The binder covers a largely helical surface of the bacterial large ribosomal subunit protein uL6, where a patch of exposed nonpolar side chains lies among many charged ones. A helix runs through the middle of the site, with the start of the chain to one side and another helix to the other.

Target sequence: MSRIGKRPIPIPDKVQVTLAGNQVSVKGPKGELSRELPVGVSVEQVDNMVVVNRDNDSRTSRERHGLCRTLVANMVDGVSSGFSKKLEIIGVGYRAQLKGKTLVMNLGYSNPVEMEPPEGITFEMEGKSNTTVIVSGISKELVGNTAARVRAARPPEPYKGKGVRYDGEQVRRKAGKSGKK

Starting binder, a 68-residue minibinder: DEYEEVIEFLEEFYSEEYVNLVKRIYELMVESGSDIAELFVGKLKEAGASFDLDDLKEILEYILEDEQ

Modelled complex:
Amino acid sequence: MSRIGKRPIPIPDKVQVTLAGNQVSVKGPKGELSRELPVGVSVEQVDNMVVVNRDNDSRTSRERHGLCRTLVANMVDGVSSGFSKKLEIIGVGYRAQLKGKTLVMNLGYSNPVEMEPPEGITFEMEGKSNTTVIVSGISKELVGNTAARVRAARPPEPYKGKGVRYDGEQVRRKAGKSGKK
Amino acid sequence: DEYEEVIEFLEEFYSEEYVNLVKRIYELMVESGSDIAELFVGKLKEAGASFDLDDLKEILEYILEDEQ
């Protein structure tokens, strides 16, 4: 039996968990998230821990257990610490800026790409370079989706790597036509 | 379909290890015949892979807990 399958979720200071049937709500310094869990798992609070339980040890119950425990853990972390994804814009003349809350990207198209943040998402620029975008929020799912949409505005091309990539993303490159330098 | 679209997206942006874990988890869920496979794919589709590599490893460990 794996200890990981029974690992409780620590509740940070200032985070409150509310349990109502299959509904789980977490409230913390950065906001509030709520989710309905599938039948076959239950959530309880024990001291300063959240414990996700399953009805039985069938494979289907273990699948629900693992998925639901992960989702609840991410909710707790989200309302406490938050999540962020950093993206880099690569290319001469490529840049981004904020117009109010809206991300405005100049990526070599005829018109800038403008993206309003979904509710719960904040765009920020890091440093003075106009090439680093931070996507932040309390929902790990929404941060991930929004970051992917930012990257999709102009994904990295294989020759010089120009475009929008995740920070630390390995971009596969091809040799140029000359092949020398 | 929906799963194949998600896999194509993940293959473009994420490591081979990451994609293989997603495939393994989905295959086990489909093998079980449960509706949780649709929930898993829905979360990947919504979030564009909101689960990190450690999340996927943990989910897989729960699935296989009593089979090892």

Every structure and every effect on binding described here comes from computation, not measurement. Each trial edits the running best, which is at first the starting binder.

## Trial 1: D52Y/E58Y

Binder D52, in a loop, forms a salt bridge with target K140, and binder E58, in helix 4, forms one with target R69. Within the binder, the D52Y/E58Y change decreases its predicted affinity for the target. The variant cannot be placed reliably, so its contacts are unknown. Tyrosine lacks the charge for either bridge, a plausible cause, though the two edits cannot be separated.

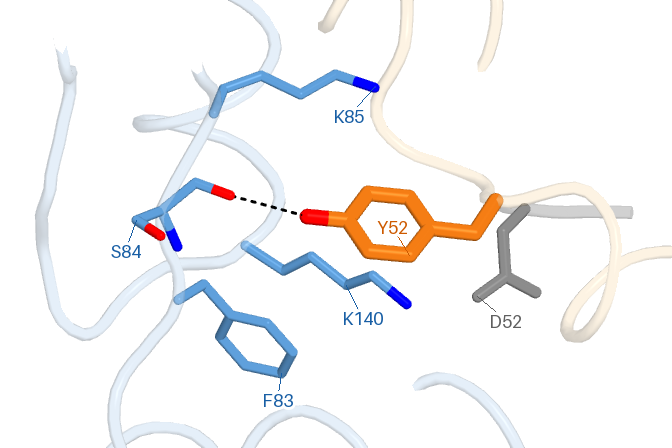
D52Y near target K85 and K140, with the old side chain in gray, the new one in orange and target residues in blue. Throughout, dashed lines are the polar contacts of just the one model drawn; a bond that most other predictions lack is treated as absent in the text.

## Trial 2: E58M/E61N

Both edits remove acids from helix 4: E58 pairs with target R69, while E61 only grazes target I4. The E58M/E61N variant's affinity is estimated to be close to that of the running best, which stays. M58 brushes target R7 and T70, N61 has no lasting contact, and binder E67 loses its bridge to target R59. The E58 salt bridge appears dispensable here.

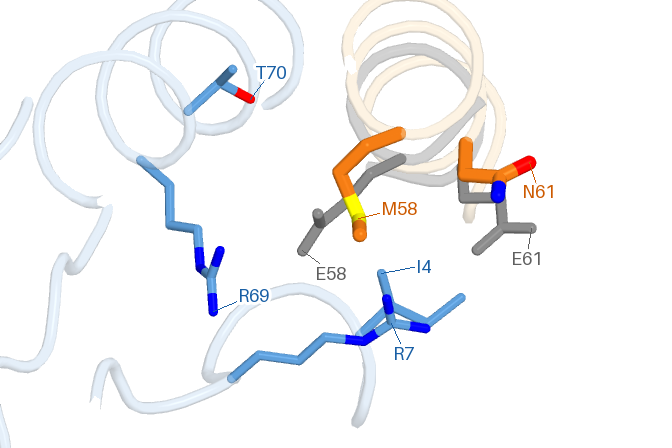
E58M/E61N with target I4, R7, R69 and T70.

## Trial 3: A47E/E67D

Binder A47, in a loop, lightly touches target E141, G144 and N145. Binder E67, near the chain's end, bridges to target R59 and R62. Upon A47E/E67D, the complex is predicted to form far less readily, and no dependable binding arrangement emerges. A new acid beside target E141 could be repelled, and the shorter aspartate may not reach the arginines.

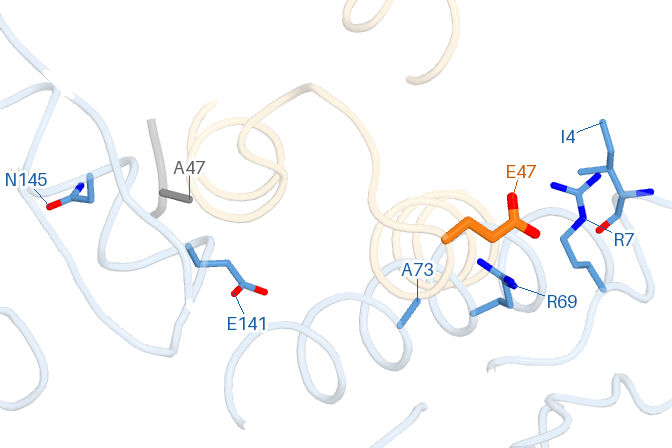
A47E, with the variant overlaid on the earlier design's pose, and target residues including E141 and N145.

## Trial 4: A47R/I63N

A47, at the fringe of target E141, G144 and N145, now becomes basic. Binder I63, in helix 4, rests against target R59 and E63, and its backbone hydrogen-bonds to target R62. Looking at A47R/I63N, the computed binding verdict is unfavorable. R47 merely skims target A148 and A152. N63 keeps only the contact with target E63, and binder E67 loses its bridge to target R62, although binder Y62 and E65 gain contacts nearby. Either bulk at 47 or lost nonpolar surface at 63 could be responsible.

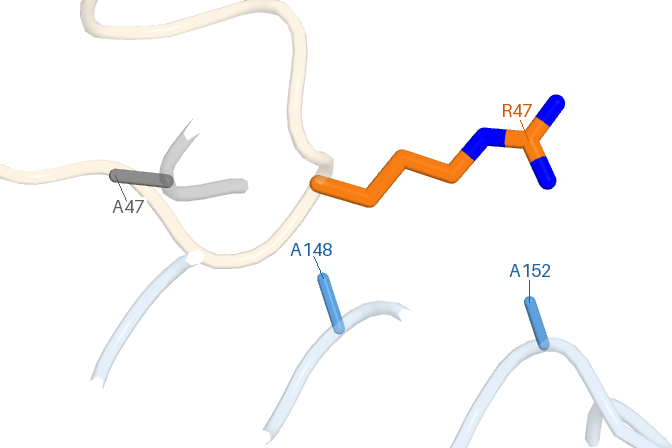
A47R with target A148 and A152, the old binder overlaid on the new pose.

## Trial 5: E61Q

This edit removes the charge of E61, which grazes target I4, while keeping its size. Within the binder, E61Q leaves predicted affinity essentially unchanged and is not kept. Like the earlier asparagine, Q61 makes no persistent contact, suggesting that this position contributes little.

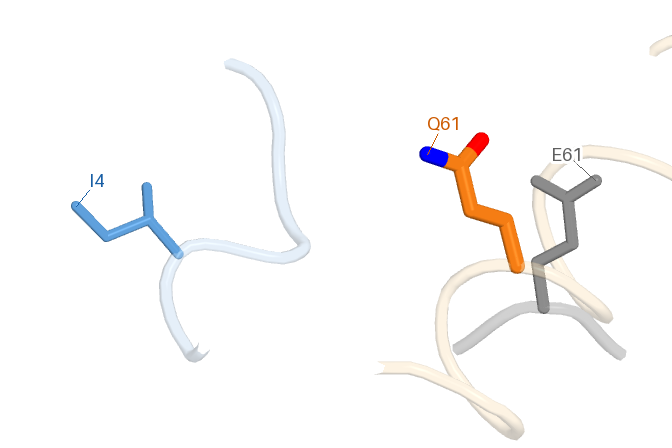
E61Q with target I4.

## Trial 6: E58F/I59Y

In helix 4, E58 pairs with target R69, and I59 lies against target L67 and T70 on the central helix. The E58F/I59Y variant's affinity is estimated to be lower than that of the running best. F58 meets target I4, while Y59 contacts target E63, G66 and L67 and hydrogen-bonds to the E63 backbone. Binder Y62 finds new partners but leaves target R69, and binder F51 and D55 lose their packing against target L71 and T70, respectively. The large rings seem to rearrange the interface, and new contacts need not repay those displaced.

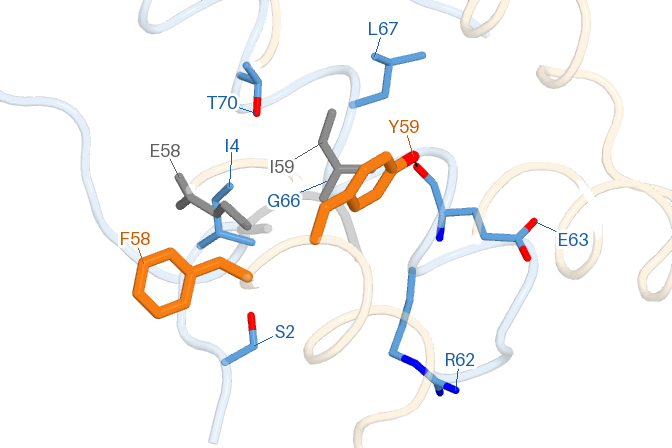
E58F/I59Y with target residues including I4, E63, G66, L67 and T70.

## Trial 7: A47E/Y62F

A47 sits lightly against target E141, G144 and N145. Binder Y62, in helix 4, nestles among target I4, G5, H65, G66 and R69 and hydrogen-bonds to the I4 backbone. Upon A47E/Y62F, the complex is expected to form much less readily, and its geometry is too uncertain to read. Phenylalanine lacks tyrosine's hydrogen-bonding hydroxyl, which may matter. However, A47E also appears in the large drop of trial 3 and could account for both.

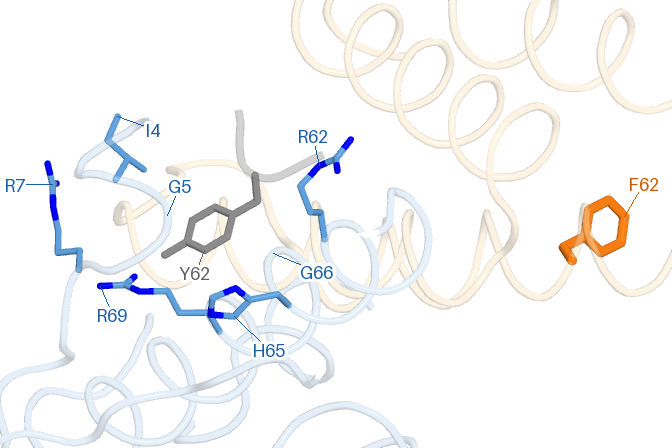
Y62F, with the variant overlaid on the earlier design's pose, and target residues including I4, G5, H65, G66 and R69.

## Trial 8: I36D/E61M

Binder I36, in the loop before helix 3, fits against target P38, E63, R64 and L67, whereas E61 just reaches target I4. Looking at I36D/E61M, the computed binding verdict is strongly unfavorable, with no trustworthy placement on the target. Since position 61 tolerates other edits, I36D is the likelier cause: it would put a charge against nonpolar target L67 and beside acidic target E63.

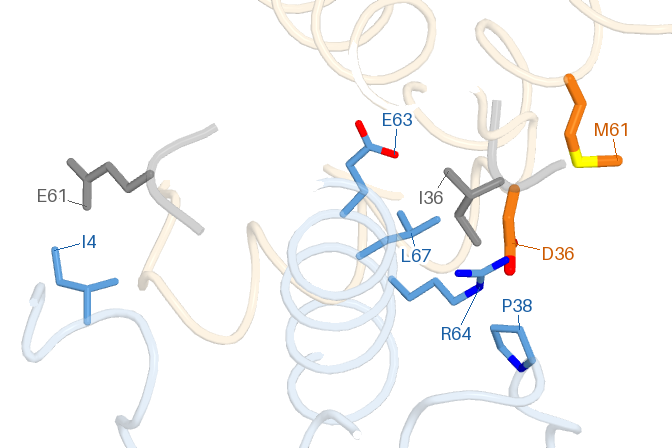
I36D/E61M, with the variant overlaid on the earlier design's pose, and target I4, P38, E63, R64 and L67.

## Trial 9: F9Y/L64M

Binder F9, in helix 1, brushes target A148, and binder L64, in helix 4, brushes target R62. Within the binder, the F9Y/L64M change makes little difference to predicted affinity and is set aside. Y9 keeps the same faint contact and M64 has no regular partner, as might be expected of conservative edits at the rim.

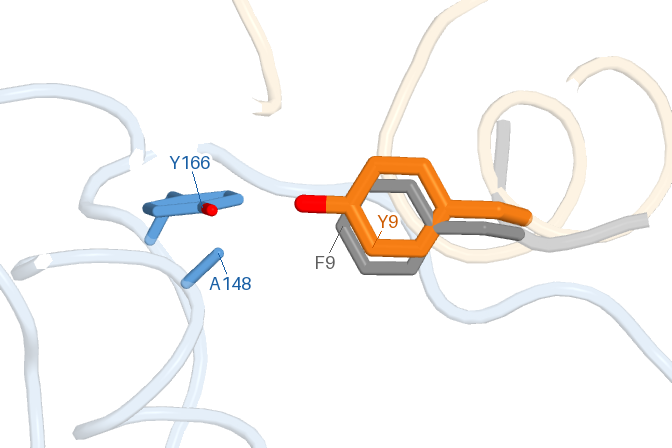
F9Y with target A148 and Y166.

## Trial 10: E46D/I59V

Both side chains shorten. Binder E46, in a loop, has a backbone hydrogen bond to target N145, and I59 lies against target L67 and T70. The E46D/I59V variant's affinity is estimated to be about that of the running best, which stays. D46 only skims target N145, and V59 only skims target G66, L67 and T70. These looser contacts do not explain why the estimate holds.

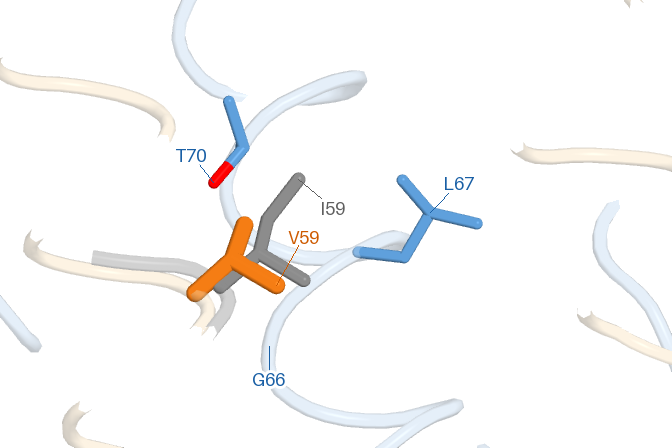
I59V with target G66, L67 and T70.

## Trial 11: D52R

This edit reverses the charge of the loop residue that bridges to target K140. Upon D52R, the complex is predicted to form less readily. R52 places a positive charge near that lysine, and binder I59 loses its contact with target T70, although the backbone of binder S50 gains a hydrogen bond to K140. Together with trial 1, this single edit suggests that position 52 benefits from an acid.

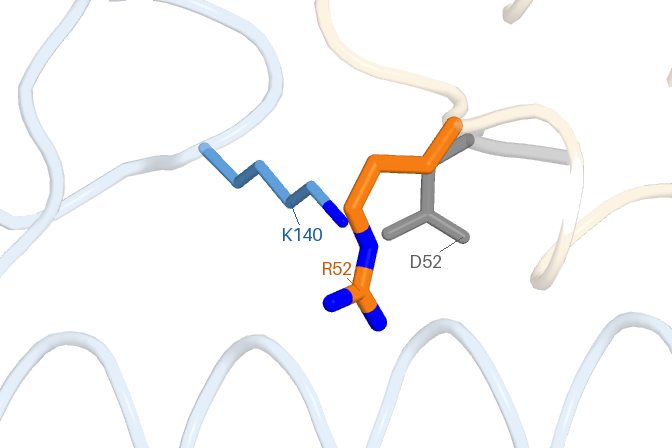
D52R with target K140.

## Trial 12: S50Y

Binder S50, in the same loop, rests against target E141. Looking at S50Y, the computed binding verdict is neutral, and the edit is not kept. Y50 spreads across target L71, N74, K140 and E141, hydrogen-bonding to N74 and, through the backbone, to K140. Meanwhile binder F51 loses target L71, so the new ring may simply take over from its neighbor.

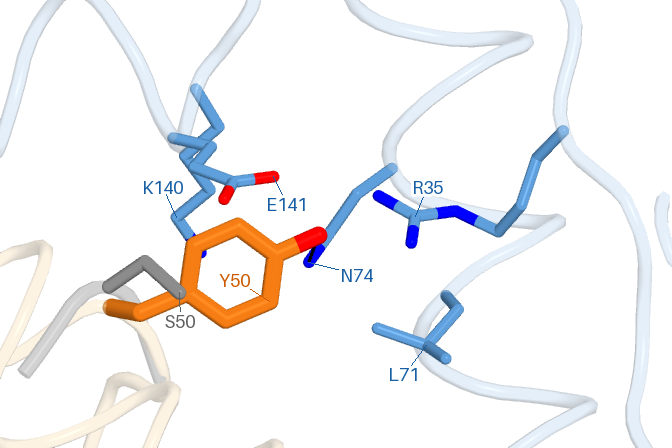
S50Y with target R35, L71, N74, K140 and E141.

## Trial 13: F13Y/I36V

Binder F13, in helix 1, leans on target R151, and I36 fits against target P38, E63, R64 and L67. Within the binder, the F13Y/I36V change increases its predicted affinity, and this variant becomes the running best. Y13 lightly touches target Y166 and E169, while V36 keeps all of isoleucine's partners except P38. Unlike aspartate, valine preserves the nonpolar character of position 36. The contacts do not explain the gain, however, and neither edit can be credited alone.

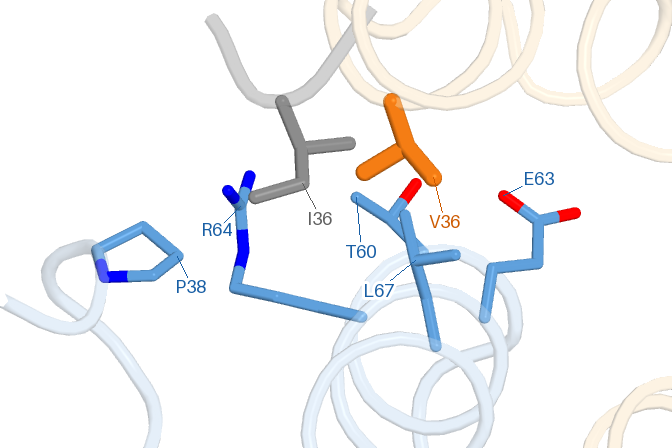
I36V with target P38, T60, E63, R64 and L67.

## Trial 14: F9Q/E46Q

In the running best, F9 has no lasting target contact, and E46 has its backbone hydrogen bond to target N145. The F9Q/E46Q variant's affinity is estimated to be far higher than that of the running best, so both edits are carried forward. Q46 lies against target N145 and hydrogen-bonds to it. Q9 has no regular partner, yet its neighbors engage: binder Y13 meets target A148, and binder E12 and Y14 form backbone hydrogen bonds with target R151 and R172, respectively. Removing the ring may let helix 1 settle, or a neutral amide may suit position 46 better than either acid.

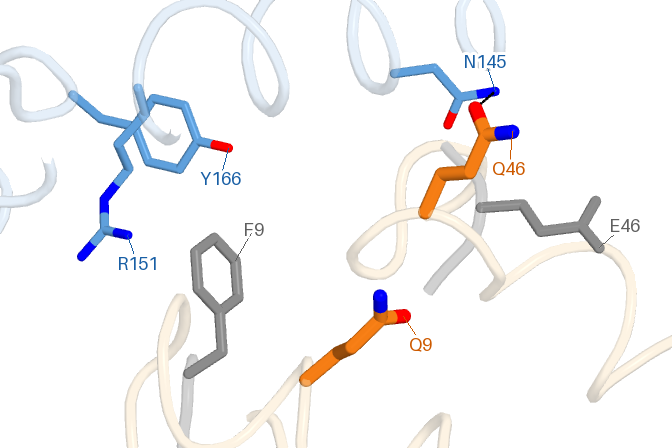
F9Q/E46Q with target N145, R151 and Y166.

## Trial 15: E16L

Binder E16, in helix 2, grazes target R172. Upon E16L, the complex is expected to form less readily, so the glutamate stays. L16 finds no consistent partner, and binder V36 loses a contact with target P38 that it had regained. Even without a salt bridge, the acid may help through longer-range attraction to the arginine.

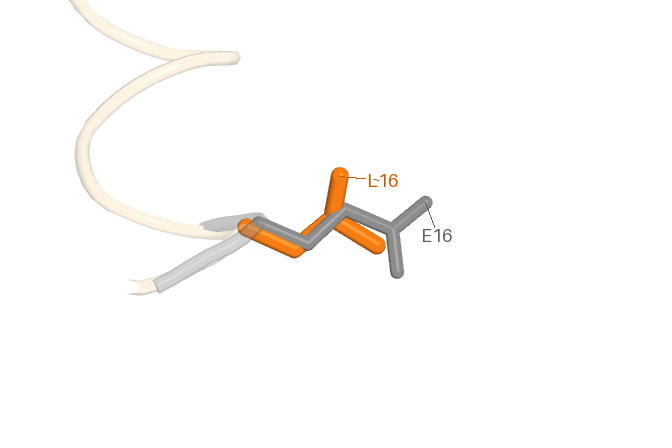
E16L, with the old binder overlaid on the new pose and no target residue near enough to draw.

## Trial 16: A49Q

Binder A49, in the loop between helices 3 and 4, sits against target G144 and N145. Looking at A49Q, the computed binding verdict is favorable, and the edit is kept. Q49 hydrogen-bonds to target K85, binder Y14 gains packing and a hydrogen bond with target Y166, and binder Y62 regains its bond to the backbone of target I4. In exchange, binder Q46 lets go of target N145 and binder V36 of target E63. Glutamine's length and polar tip probably help by reaching a partner that alanine cannot.

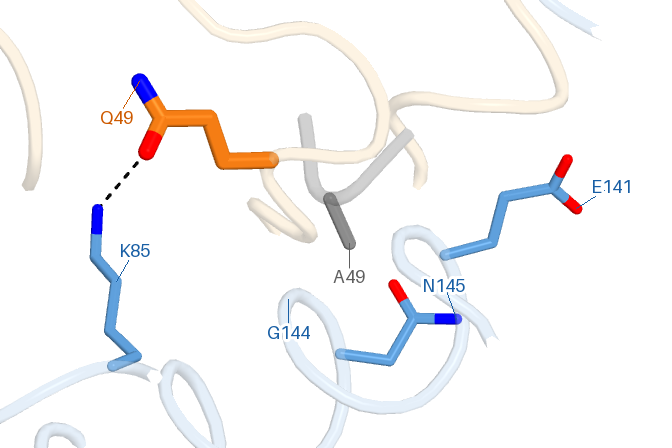
A49Q with target K85, E141, G144 and N145.

## What the predictions favor

The best design overall carries F9Q/F13Y/I36V/E46Q/A49Q. It is predicted to bind far better than the start, with a confidently modelled interface.

Final binder: DEYEEVIEQLEEYYSEEYVNLVKRIYELMVESGSDVAELFVGKLKQAGQSFDLDDLKEILEYILEDEQ

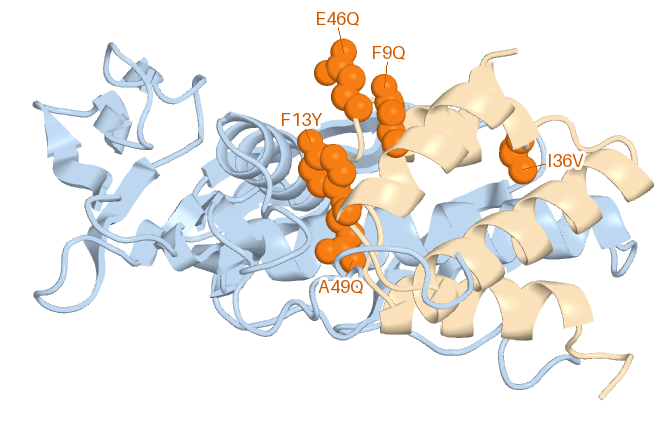
The final complex, with the target in pale blue, the binder in pale orange and side chains that differ from the start as orange spheres.

The predictions favor a nonpolar center, with binder V36, L39, F40, F51 and I59 gathered around target L67, and binder Y62 tucked between the central helix and target I4. Compact branched side chains suit 36 and 59, while L39, F40 and F51 are supported only by their contacts. Around this center, binder acids meet target bases: D52 and D55 at K140, D35 at R64, E65 at R54 and E67 at R59 and R62. Single edits support keeping acids at binder 52 and 16, whereas those at 58 and 61 appear replaceable.

The predicted gains come with edits mostly on the flank facing target K85 and the stretch from N145 to R172. Glutamine at binder 49 helps by itself, while glutamines at 9 and 46, and tyrosine at 13 with valine at 36, are supported only as pairs.

The predictions argue against a positive charge at binder 52 and leucine at 16. Less certainly, because each comes with a second edit, they also argue against an acid at 36, a long charged side chain at 47, large rings at 58 and 59, and replacing Y62, I63 or E67.